# Designing an antibody Fv against a bacterial NTF2 family protein

Target, a bacterial nuclear transport factor 2 (NTF2) family protein: MSDTAMPDAIRAFVDTTNAGDSEGFVAAFTDDAYLNDWGREFHGRDGVASWNETDNIGKRSHFDVHGIRAGRMPEQYLLTLTVSGDGYNGPGTFTFDLRDGLIARFLIA

Starting antibody Fv: VH: EVQLVQSGAEVKKPGSSVKVSCKASGGSFDFSLFSWVRQAPGQGLEWMGAIIPYLGTANYAQKFQGRVTITADESTSTAYMELSSLRSEDTAVYYCARQGGDYYALMYWGQGTLVTVSS VL: NFMLTQPHSVSESPGKTVTISCTRSSGSFDRKDVQWYQQRPGSAPTTVIYEGNKRASGVPDRFSGSIDSSSNSASLTISGLKTEDEADYYCQSKESDTRNLIFGGGTKLTVL

Predicted starting complex, target first:
């Protein structure tokens, strides 16, 4: 049982995806963000925007959140969810490293 | 320059386990995806599973679920594959391979480790 | 949960062109998920084509790749065949939901 509160940046990540708000989605990340989607690497907000178009909001993704827990690293969180849409459909675990209240790293394995 | 150097050949008895190492140099270790692929004599390539060391959680092919453990040690830049309950059909060359930055292709391969399972 | 089917072997004379097929049993190829590997006897595989049609560094331009959506197949084409092209060739794709890598059965190319 986790009683970890969802950080504002991760809530924004979820809410903007479900609303189709690409500008708000990218704004949840740091300027120098790192995104890793099963070994595909994306750098900075431009990289995040690119991934958002090809794999996320551009695929009309919807997130049904099941829970969040603290990870093994400081300011790290694991979000469990179900993804639906025109791309990937199924369960997922998203790993976030935060810095200064924004997402510095986002990894999917 | 990315290089993957694997541990030496092994001869094992049925029912035992083997652990193969893959020392990486050049490029990022922690965020790279490392796969293990095997090839039985005269046979094709068979994917066993993969890990991103930073995340520490491995993904396994269904066939090997329960018998294979894939791990990584960030401090030594070394990935490991352990296969348990060995049988004669596990005789194969075991490769580690690293995904390139060019998405999903296994661009860098270790030299392979021959594991022979014989009674 | 799909299979990739390749011919077991193909052969052709030096200077000619060969095409090796890779047919996917279900679902469609995504171009970014189609790779081709070359394996010479006694050696580890090396990448020759990635993302369906891109050549890996150092691969001659006589190697090319394509995807035909209507037949749900990928192809590796080698023109101007040389004896050094004699090798096993594997196609590979990825199952998106499980992220499992799937290899074709391999094709032995003989250059006669």
């Amino acid at each position: 049982m986790s009683d970890t509160a969802m950080p504002d940046a991760i809530r924004a990540f979820v809410d903007t995806t479900n609303a189709g708000d690409s500008e708000g989605f990218v704004a949840a990340f740091t300027d120098d963000a790192y995104l890793n989607d099963w070994g595909r690497e994306f750098h900075g907000r431009d990289g995040v925007a690119s991934w958002n178009e090809t794999d996320n909001i551009g695929k009309r993704s919807h997130f049904d959140v099941h829970g969040i827990r603290a990870g093994r690293m400081p300011e790290q969180y694991l979000l469990t969810l179900t993804v639906s849409g025109d791309g990937y459909n199924g369960p997922g675990t998203f790993t976030f490293d935060l810095r200064d209240g924004l997402i510095a790293r986002f990894l999917i394995a | 320059e990315v290089q993957l150097v694997q541990s030496g050949a092994e001869v094992k008895k049925p029912g035992s386990s083997v652990k193969v190492s893959c020392k990486a140099s050049g490029g990022s270790f922690d965020f790279s995806l490392f796969s293990w692929v095997r090839q039985a004599p005269g046979q094709g390539l068979e994917w066993m599973g993969a890990i991103i060391p930073y995340l520490g959680t491995a993904n396994y092919a269904q066939k090997f679920q329960g018998r294979v453990t894939i791990t990584a040690d960030e401090s030594t830049s070394t990935a490991y594959m352990e296969l348990s309950s060995l049988r004669s059909e596990d005789t194969a060359v075991y490769y580690c391979a690293r995904q390139g930055g060019d998405y999903y292709a296994l661009m860098y391969w270790g030299q392979g480790t021959l594991v022979t399972v014989s009674s | 949960n799909f299979m990739l089917t390749q011919p077991h072997s193909v052969s052709e004379s030096p200077g000619k062109t060969v095409t090796i097929s890779c047919t996917r049993s279900s679902g469609s190829f995504d171009r970014k998920d189609v790779q081709w590997y070359q394996q010479r006897p006694g050696s580890a595989p090396t990448t020759v084509i990635y993302e369906g049609n891109k050549r890996a560094s150092g691969v001659p331009d006589r190697f090319s790749g394509s995807i035909d959506s209507s037949s749900n197949s990928a192809s590796l084409t080698i023109s101007g065949l040389k004896t050094e092209d004699e090798a096993d060739y594997y196609c590979q794709s990825k199952e998106s939901d499980t992220r499992n890598l799937i290899f074709g059965g391999g094709t032995k190319l003989t250059v006669l």

The site centers on the target's Trp38 and Gly39 loop and the strands around it. Heavy-chain Leu33, Ala50, Ile52 and Asn59 gather around target Trp38, as does light-chain Arg99. Heavy-chain Phe31, Tyr54 and Leu55 cover target Leu107, while heavy-chain Tyr104 and light-chain Lys32 meet target Arg40. Numbering runs sequentially along each chain and follows no antibody scheme.

All structures and binding outcomes here are computer predictions, with nothing measured. Each design modifies the running best, initially the starting Fv.

## The Arg40 side and the interface rim

Does heavy-chain Q99S with Y104E weaken or strengthen association with the target?

Prediction: It does neither, and the swaps are not kept. Ser99 gives up glutamine's hydrogen bonds to the backbone of target Trp38 and Gly39. Glu104 replaces tyrosine's hydrogen bond to target Arg40 with a salt bridge, so loss and gain may cancel.

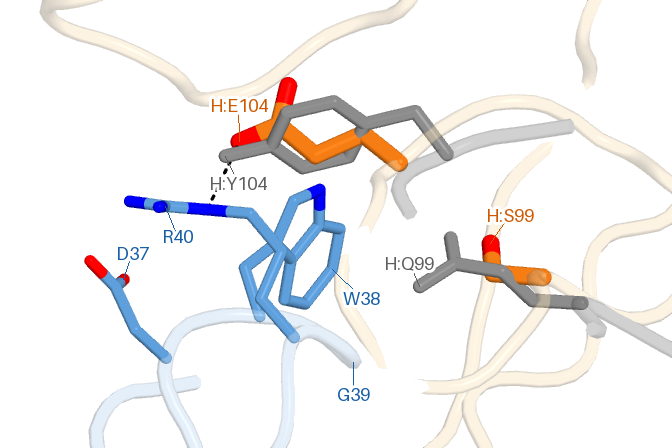
Heavy-chain Q99S and Y104E near target Trp38, Gly39 and Arg40, with old side chains gray, new ones orange and target residues blue. Only one of the repeated predictions is pictured each time, with dashes for its possible hydrogen bonds; the text counts only contacts that most of the models share.

Do heavy-chain S28T and D30S with light-chain S96R reduce the binder's hold?

Prediction: No, the hold is about the same, and the running best stays. Neither heavy-chain position steadily touches the target, before or after. Light-chain Arg96 reaches target Gly87 and Tyr88, while light-chain Arg99 trades its salt bridge with target Asp37 for a hydrogen bond to the Ala109 backbone.

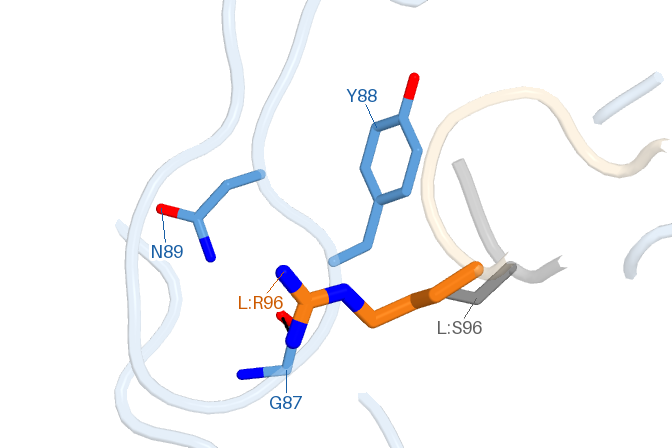
Light-chain S96R beside target Gly87, Tyr88 and Asn89.

Is binding lost with heavy-chain Y103F?

Prediction: No, it is preserved, though the swap is not adopted. Either ring only grazes target Arg40, suggesting that the hydroxyl contributes little.

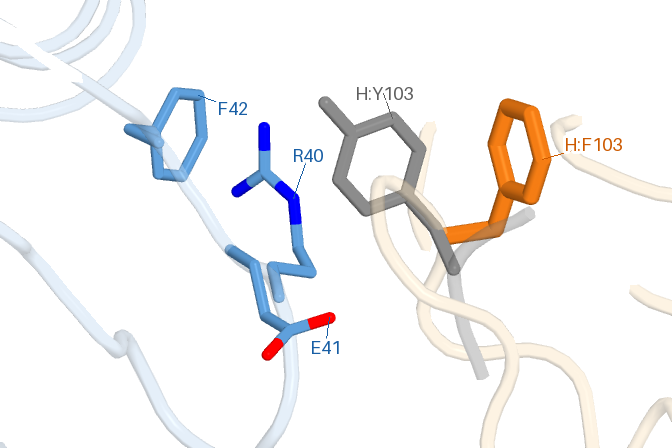
Heavy-chain Y103F near target Arg40, Glu41 and Phe42.

## Around Trp38, Arg40 and Leu107

Does heavy-chain I52D with light-chain K32R weaken or strengthen association?

Prediction: It weakens it greatly, and both swaps are dropped. Ile52 originally rests against target Trp38 and Lys32 against target Arg40, but this design cannot be placed reliably. Burying a charge beside tryptophan is plausibly costly, although the two effects are not separated.

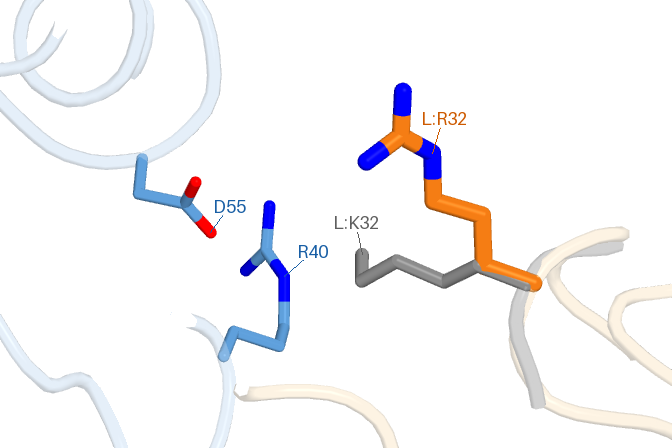
Light-chain K32R, overlaid on the earlier pose, with target Arg40 and Asp55.

Does heavy-chain Y54E reduce the binder's hold?

Prediction: Yes, sharply, so Tyr54 stays. The tyrosine lies against target Leu107 and hydrogen-bonds to target Asp97; with glutamate, no dependable complex emerges. Losing the ring and bringing two acids together could both contribute.

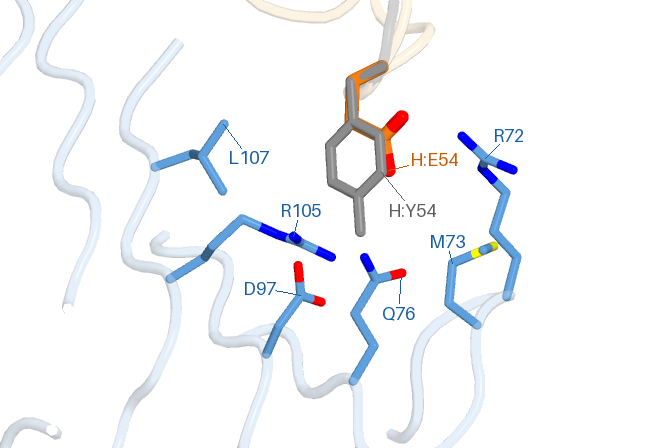
Heavy-chain Y54E, overlaid on the earlier pose, with target Arg72, Asp97 and Leu107.

Is binding lost with heavy-chain F31M and Y104W plus light-chain D97P?

Prediction: Yes, it declines steeply, and the design is set aside. The swaps replace Phe31, which covers target Tyr34, Arg105 and Leu107, and Tyr104, which bonds to target Arg40. Proline also constrains a loop that skims target Tyr88. With the resulting arrangement uncertain, no single swap can be blamed.

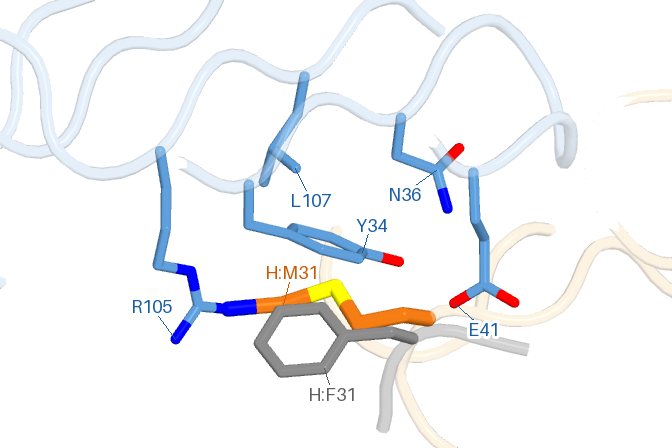
Heavy-chain F31M among target Tyr34, Asn36, Arg105 and Leu107.

Does heavy-chain Y104K weaken or strengthen association?

Prediction: It weakens it, and the swap is dropped. Lysine loses tyrosine's contact with target Arg40, and heavy-chain Gln99 loses its bond to target Trp38. Repulsion between lysine and arginine is a reasonable inference, since glutamate is tolerated here.

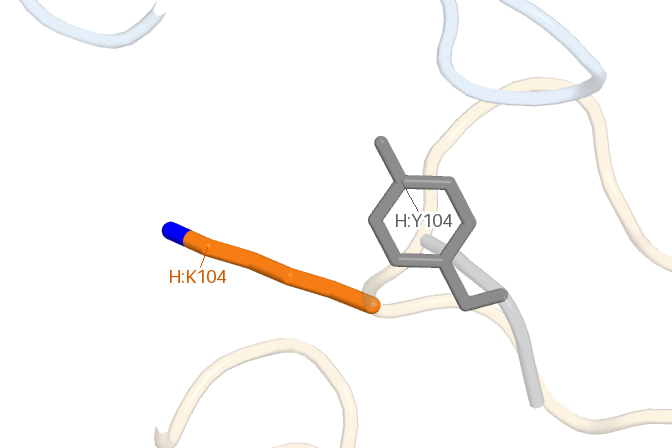
Heavy-chain Y104K, with the old binder overlaid on the new pose.

Does heavy-chain L33Y with light-chain K32R loosen the hold?

Prediction: Yes, the hold is reduced, and neither swap is kept. Arg32 adds a hydrogen bond to target Thr54 and a salt bridge with target Asp55. Tyr33 still touches target Trp38 and Gly39, but heavy-chain Gln99 loses its bond to that glycine. The larger ring may crowd the loop enough to outweigh the new contacts.

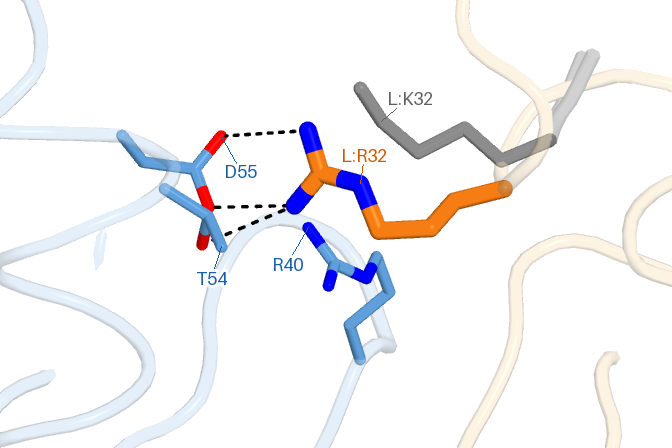
Light-chain K32R with target Arg40, Thr54 and Asp55.

Is binding lost with heavy-chain L33S plus light-chain K32R and R99Y?

Prediction: Yes, it falls greatly, leaving the running best unchanged. Leu33 and Arg99 both flank target Trp38, and the arginine also pairs with target Asp37. Replacing both may leave that loop unsupported, but there is no trustworthy structure to check.

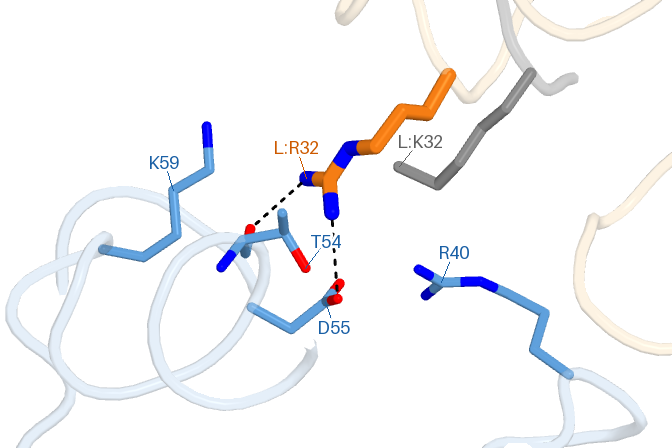
Light-chain K32R near target Arg40, Thr54, Asp55 and Lys59.

## The Ala109 end and the Glu41 strand

Does heavy-chain L55F with Y104S weaken or strengthen association?

Prediction: It strengthens it, and this design becomes the running best. Where Leu55 touches target Thr95, Leu107 and Ala109, Phe55 lies against target Ile108 and Ala109. Ser104 largely releases target Arg40, while heavy-chain Asp102 gains a backbone hydrogen bond to that arginine and contact with target Phe42. Heavy-chain Tyr54 loses its hydrogen bonds. A broader nonpolar face and a smaller side chain may together let the binder settle differently.

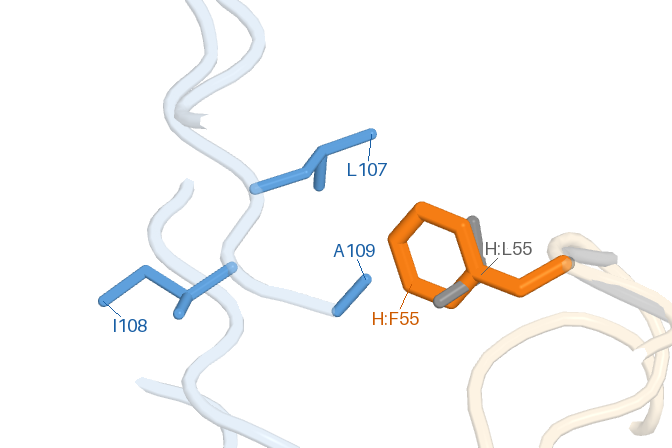
Heavy-chain L55F with target Leu107, Ile108 and Ala109, the old binder overlaid on the new pose.

Does heavy-chain D102K reduce the binder's hold?

Prediction: No, the hold becomes firmer, and Lys102 joins the running best. Both residues make a backbone hydrogen bond to target Arg40 and lean on target Phe42, so the contacts do not explain the gain.

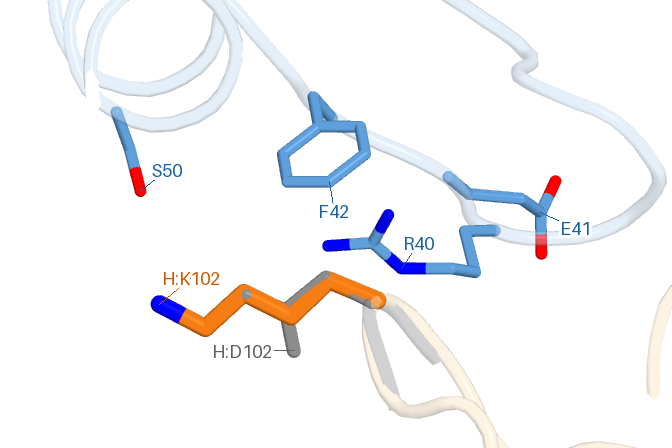
Heavy-chain D102K beside target Arg40, Glu41, Phe42 and Ser50.

Is binding lost with heavy-chain G101T and A105I plus light-chain D33S?

Prediction: Yes, it declines severely, and all three swaps are discarded. Of the original residues, only Gly101 has a steady contact, pairing backbone to backbone with target Glu41. The design finds no convincing placement, perhaps because two branched side chains distort the heavy-chain loop.

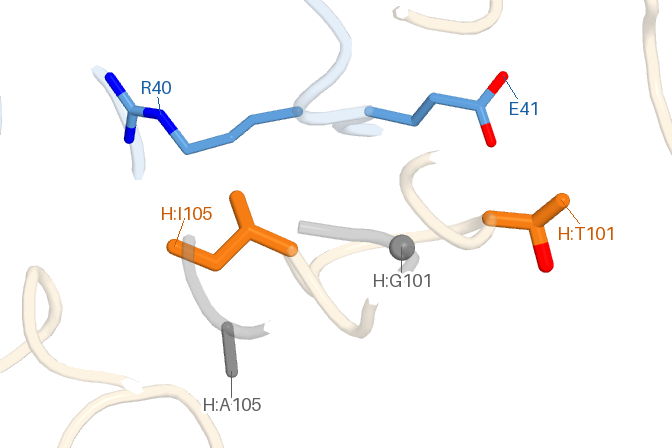
Heavy-chain G101T and A105I near target Arg40 and Glu41.

Does heavy-chain G101T alone weaken or strengthen association?

Prediction: It weakens it, less drastically than the triple swap, and glycine stays. The backbone bond to target Glu41 survives, but heavy-chain Lys102 loses its contacts with target Arg40 and Phe42. Glycine's flexibility probably helps position its neighbor.

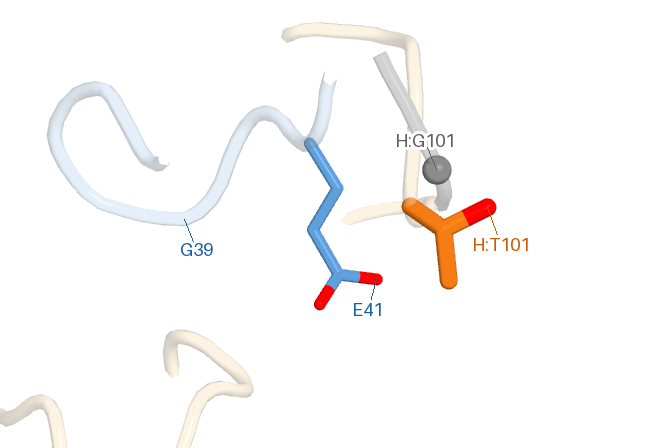
Heavy-chain G101T with target Gly39 and Glu41.

## The Trp38 loop and the Asp55 and Lys59 flank

Does heavy-chain L33V loosen the hold?

Prediction: Yes, by a large margin, so leucine stays. Valine still touches target Trp38 and adds Gly39, yet light-chain Asp30 loses its salt bridge with target Lys59, and light-chain Lys32 leaves target Arg40. The shorter side chain may shift how the whole Fv sits.

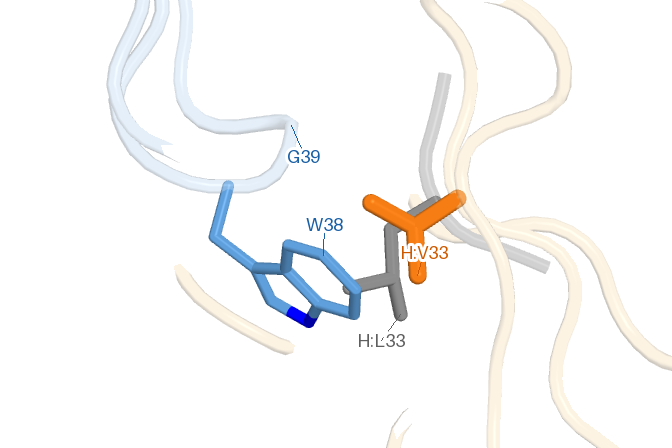
Heavy-chain L33V against target Trp38 and Gly39.

Is binding lost with light-chain D30F?

Prediction: Yes, it declines, and the running best stands. Aspartate's salt bridge with target Lys59 gives way to a ring resting on target Gly87. Light-chain Arg31 takes over from Lys32 beside target Arg40 and Asp55. The missing charge pair may account for the decline.

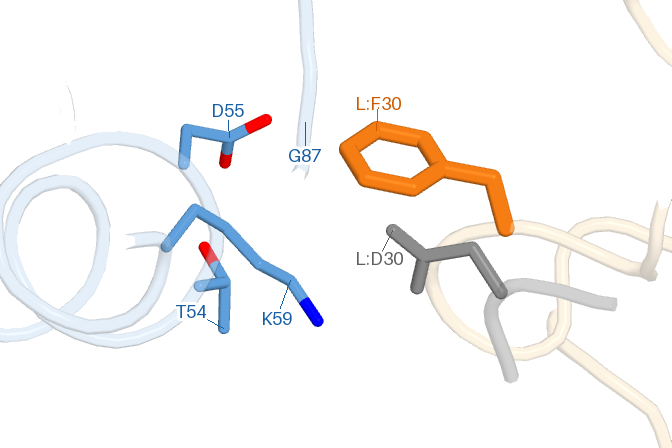
Light-chain D30F with target Thr54, Asp55, Lys59 and Gly87.

Does light-chain R31E weaken or strengthen association?

Prediction: It weakens it greatly, and this design is set aside. Neither residue steadily contacts the target, so the effect looks indirect: light-chain Asp30 parts from target Lys59, and light-chain Lys32 from target Arg40. Adjacent acids at positions 30 and 31 may unsettle the loop.

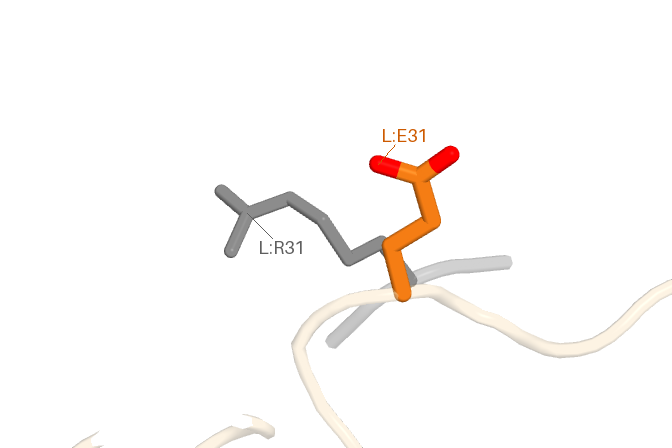
Light-chain R31E in close-up.

Do heavy-chain I52V, F55A and G101V reduce the binder's hold?

Prediction: Yes, the hold is reduced, and none is kept. Ala55 touches target Trp38 but gives up phenylalanine's coverage of Leu107, Ile108 and Ala109. Val52 stays on target Trp38, and Val101 keeps the backbone bond to target Glu41. Lost nonpolar contact and a stiffer loop are both plausible causes.

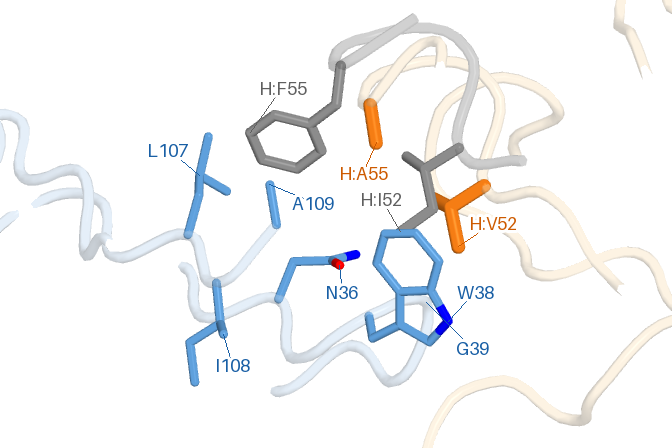
Heavy-chain F55A and I52V with target Trp38, Gly39, Leu107, Ile108 and Ala109.

Is binding lost with light-chain D30F, R31E and S96R together?

Prediction: No, it is gained, and all three enter the running best. Phe30 now lies against target Arg40, which light-chain Lys32 vacates. Glu31 takes over the salt bridge with target Lys59 and touches Thr54. Where Ser96 only brushes target Gly87 and Tyr88, Arg96 forms a salt bridge with target Asp55, despite the like charge of Arg40 nearby.

D30F and R31E each lower predicted binding alone, and the earlier design containing S96R makes no headway. The swaps therefore appear to cooperate, perhaps because removing light-chain Asp30 frees target Lys59 to pair with the new glutamate.

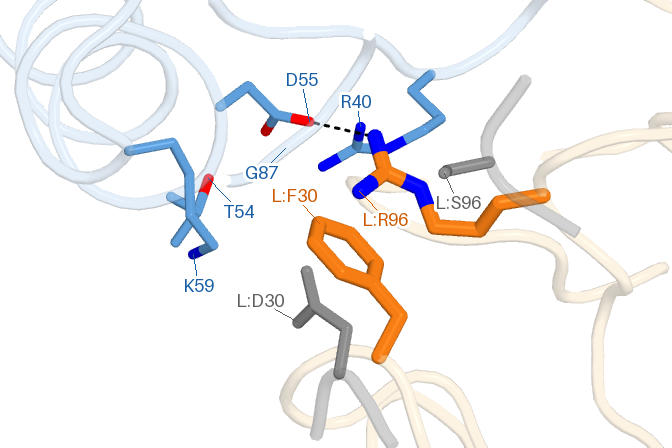
Light-chain S96R and D30F with target Arg40, Thr54, Asp55 and Lys59.

## The whole interface

The best design overall: VH: EVQLVQSGAEVKKPGSSVKVSCKASGGSFDFSLFSWVRQAPGQGLEWMGAIIPYFGTANYAQKFQGRVTITADESTSTAYMELSSLRSEDTAVYYCARQGGKYSALMYWGQGTLVTVSS VL: NFMLTQPHSVSESPGKTVTISCTRSSGSFFEKDVQWYQQRPGSAPTTVIYEGNKRASGVPDRFSGSIDSSSNSASLTISGLKTEDEADYYCQSKERDTRNLIFGGGTKLTVL

It carries heavy-chain L55F, D102K and Y104S with light-chain D30F, R31E and S96R. Its predicted binding is far better than the starting Fv's, and its interface is modelled with confidence.

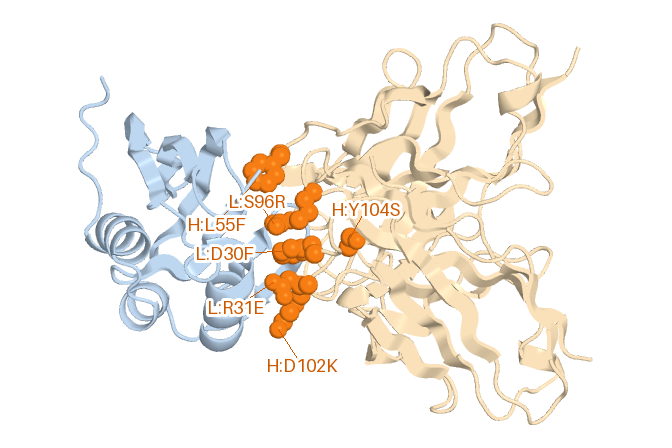
The final complex, with the target pale blue, the binder pale orange and side chains that differ from the start as orange spheres.

The predictions favor aliphatic side chains around target Trp38, especially leucine at heavy-chain 33, alongside isoleucine at 52. Light-chain Arg99 also lies against that tryptophan. Over target Leu107 to Ala109, they favor the aromatic rings of heavy-chain Phe31, Tyr54 and Phe55.

Along the target strand from Arg40 to Phe42, the preferred heavy-chain loop has Gly101 for backbone pairing, a small Ser104, and Lys102, which also hydrogen-bonds to target Ser50 in the final model. On the light chain, the preference is for a set: a ring at 30 against target Arg40, an acid at 31 for target Lys59, and arginine at 96 for target Asp55.

The predictions disfavor shortening heavy-chain Leu33, glutamate at heavy-chain 54, branching at heavy-chain 101 and lysine at heavy-chain 104. They also disfavor making either light-chain D30F or R31E alone, which leaves target Lys59 without its salt bridge.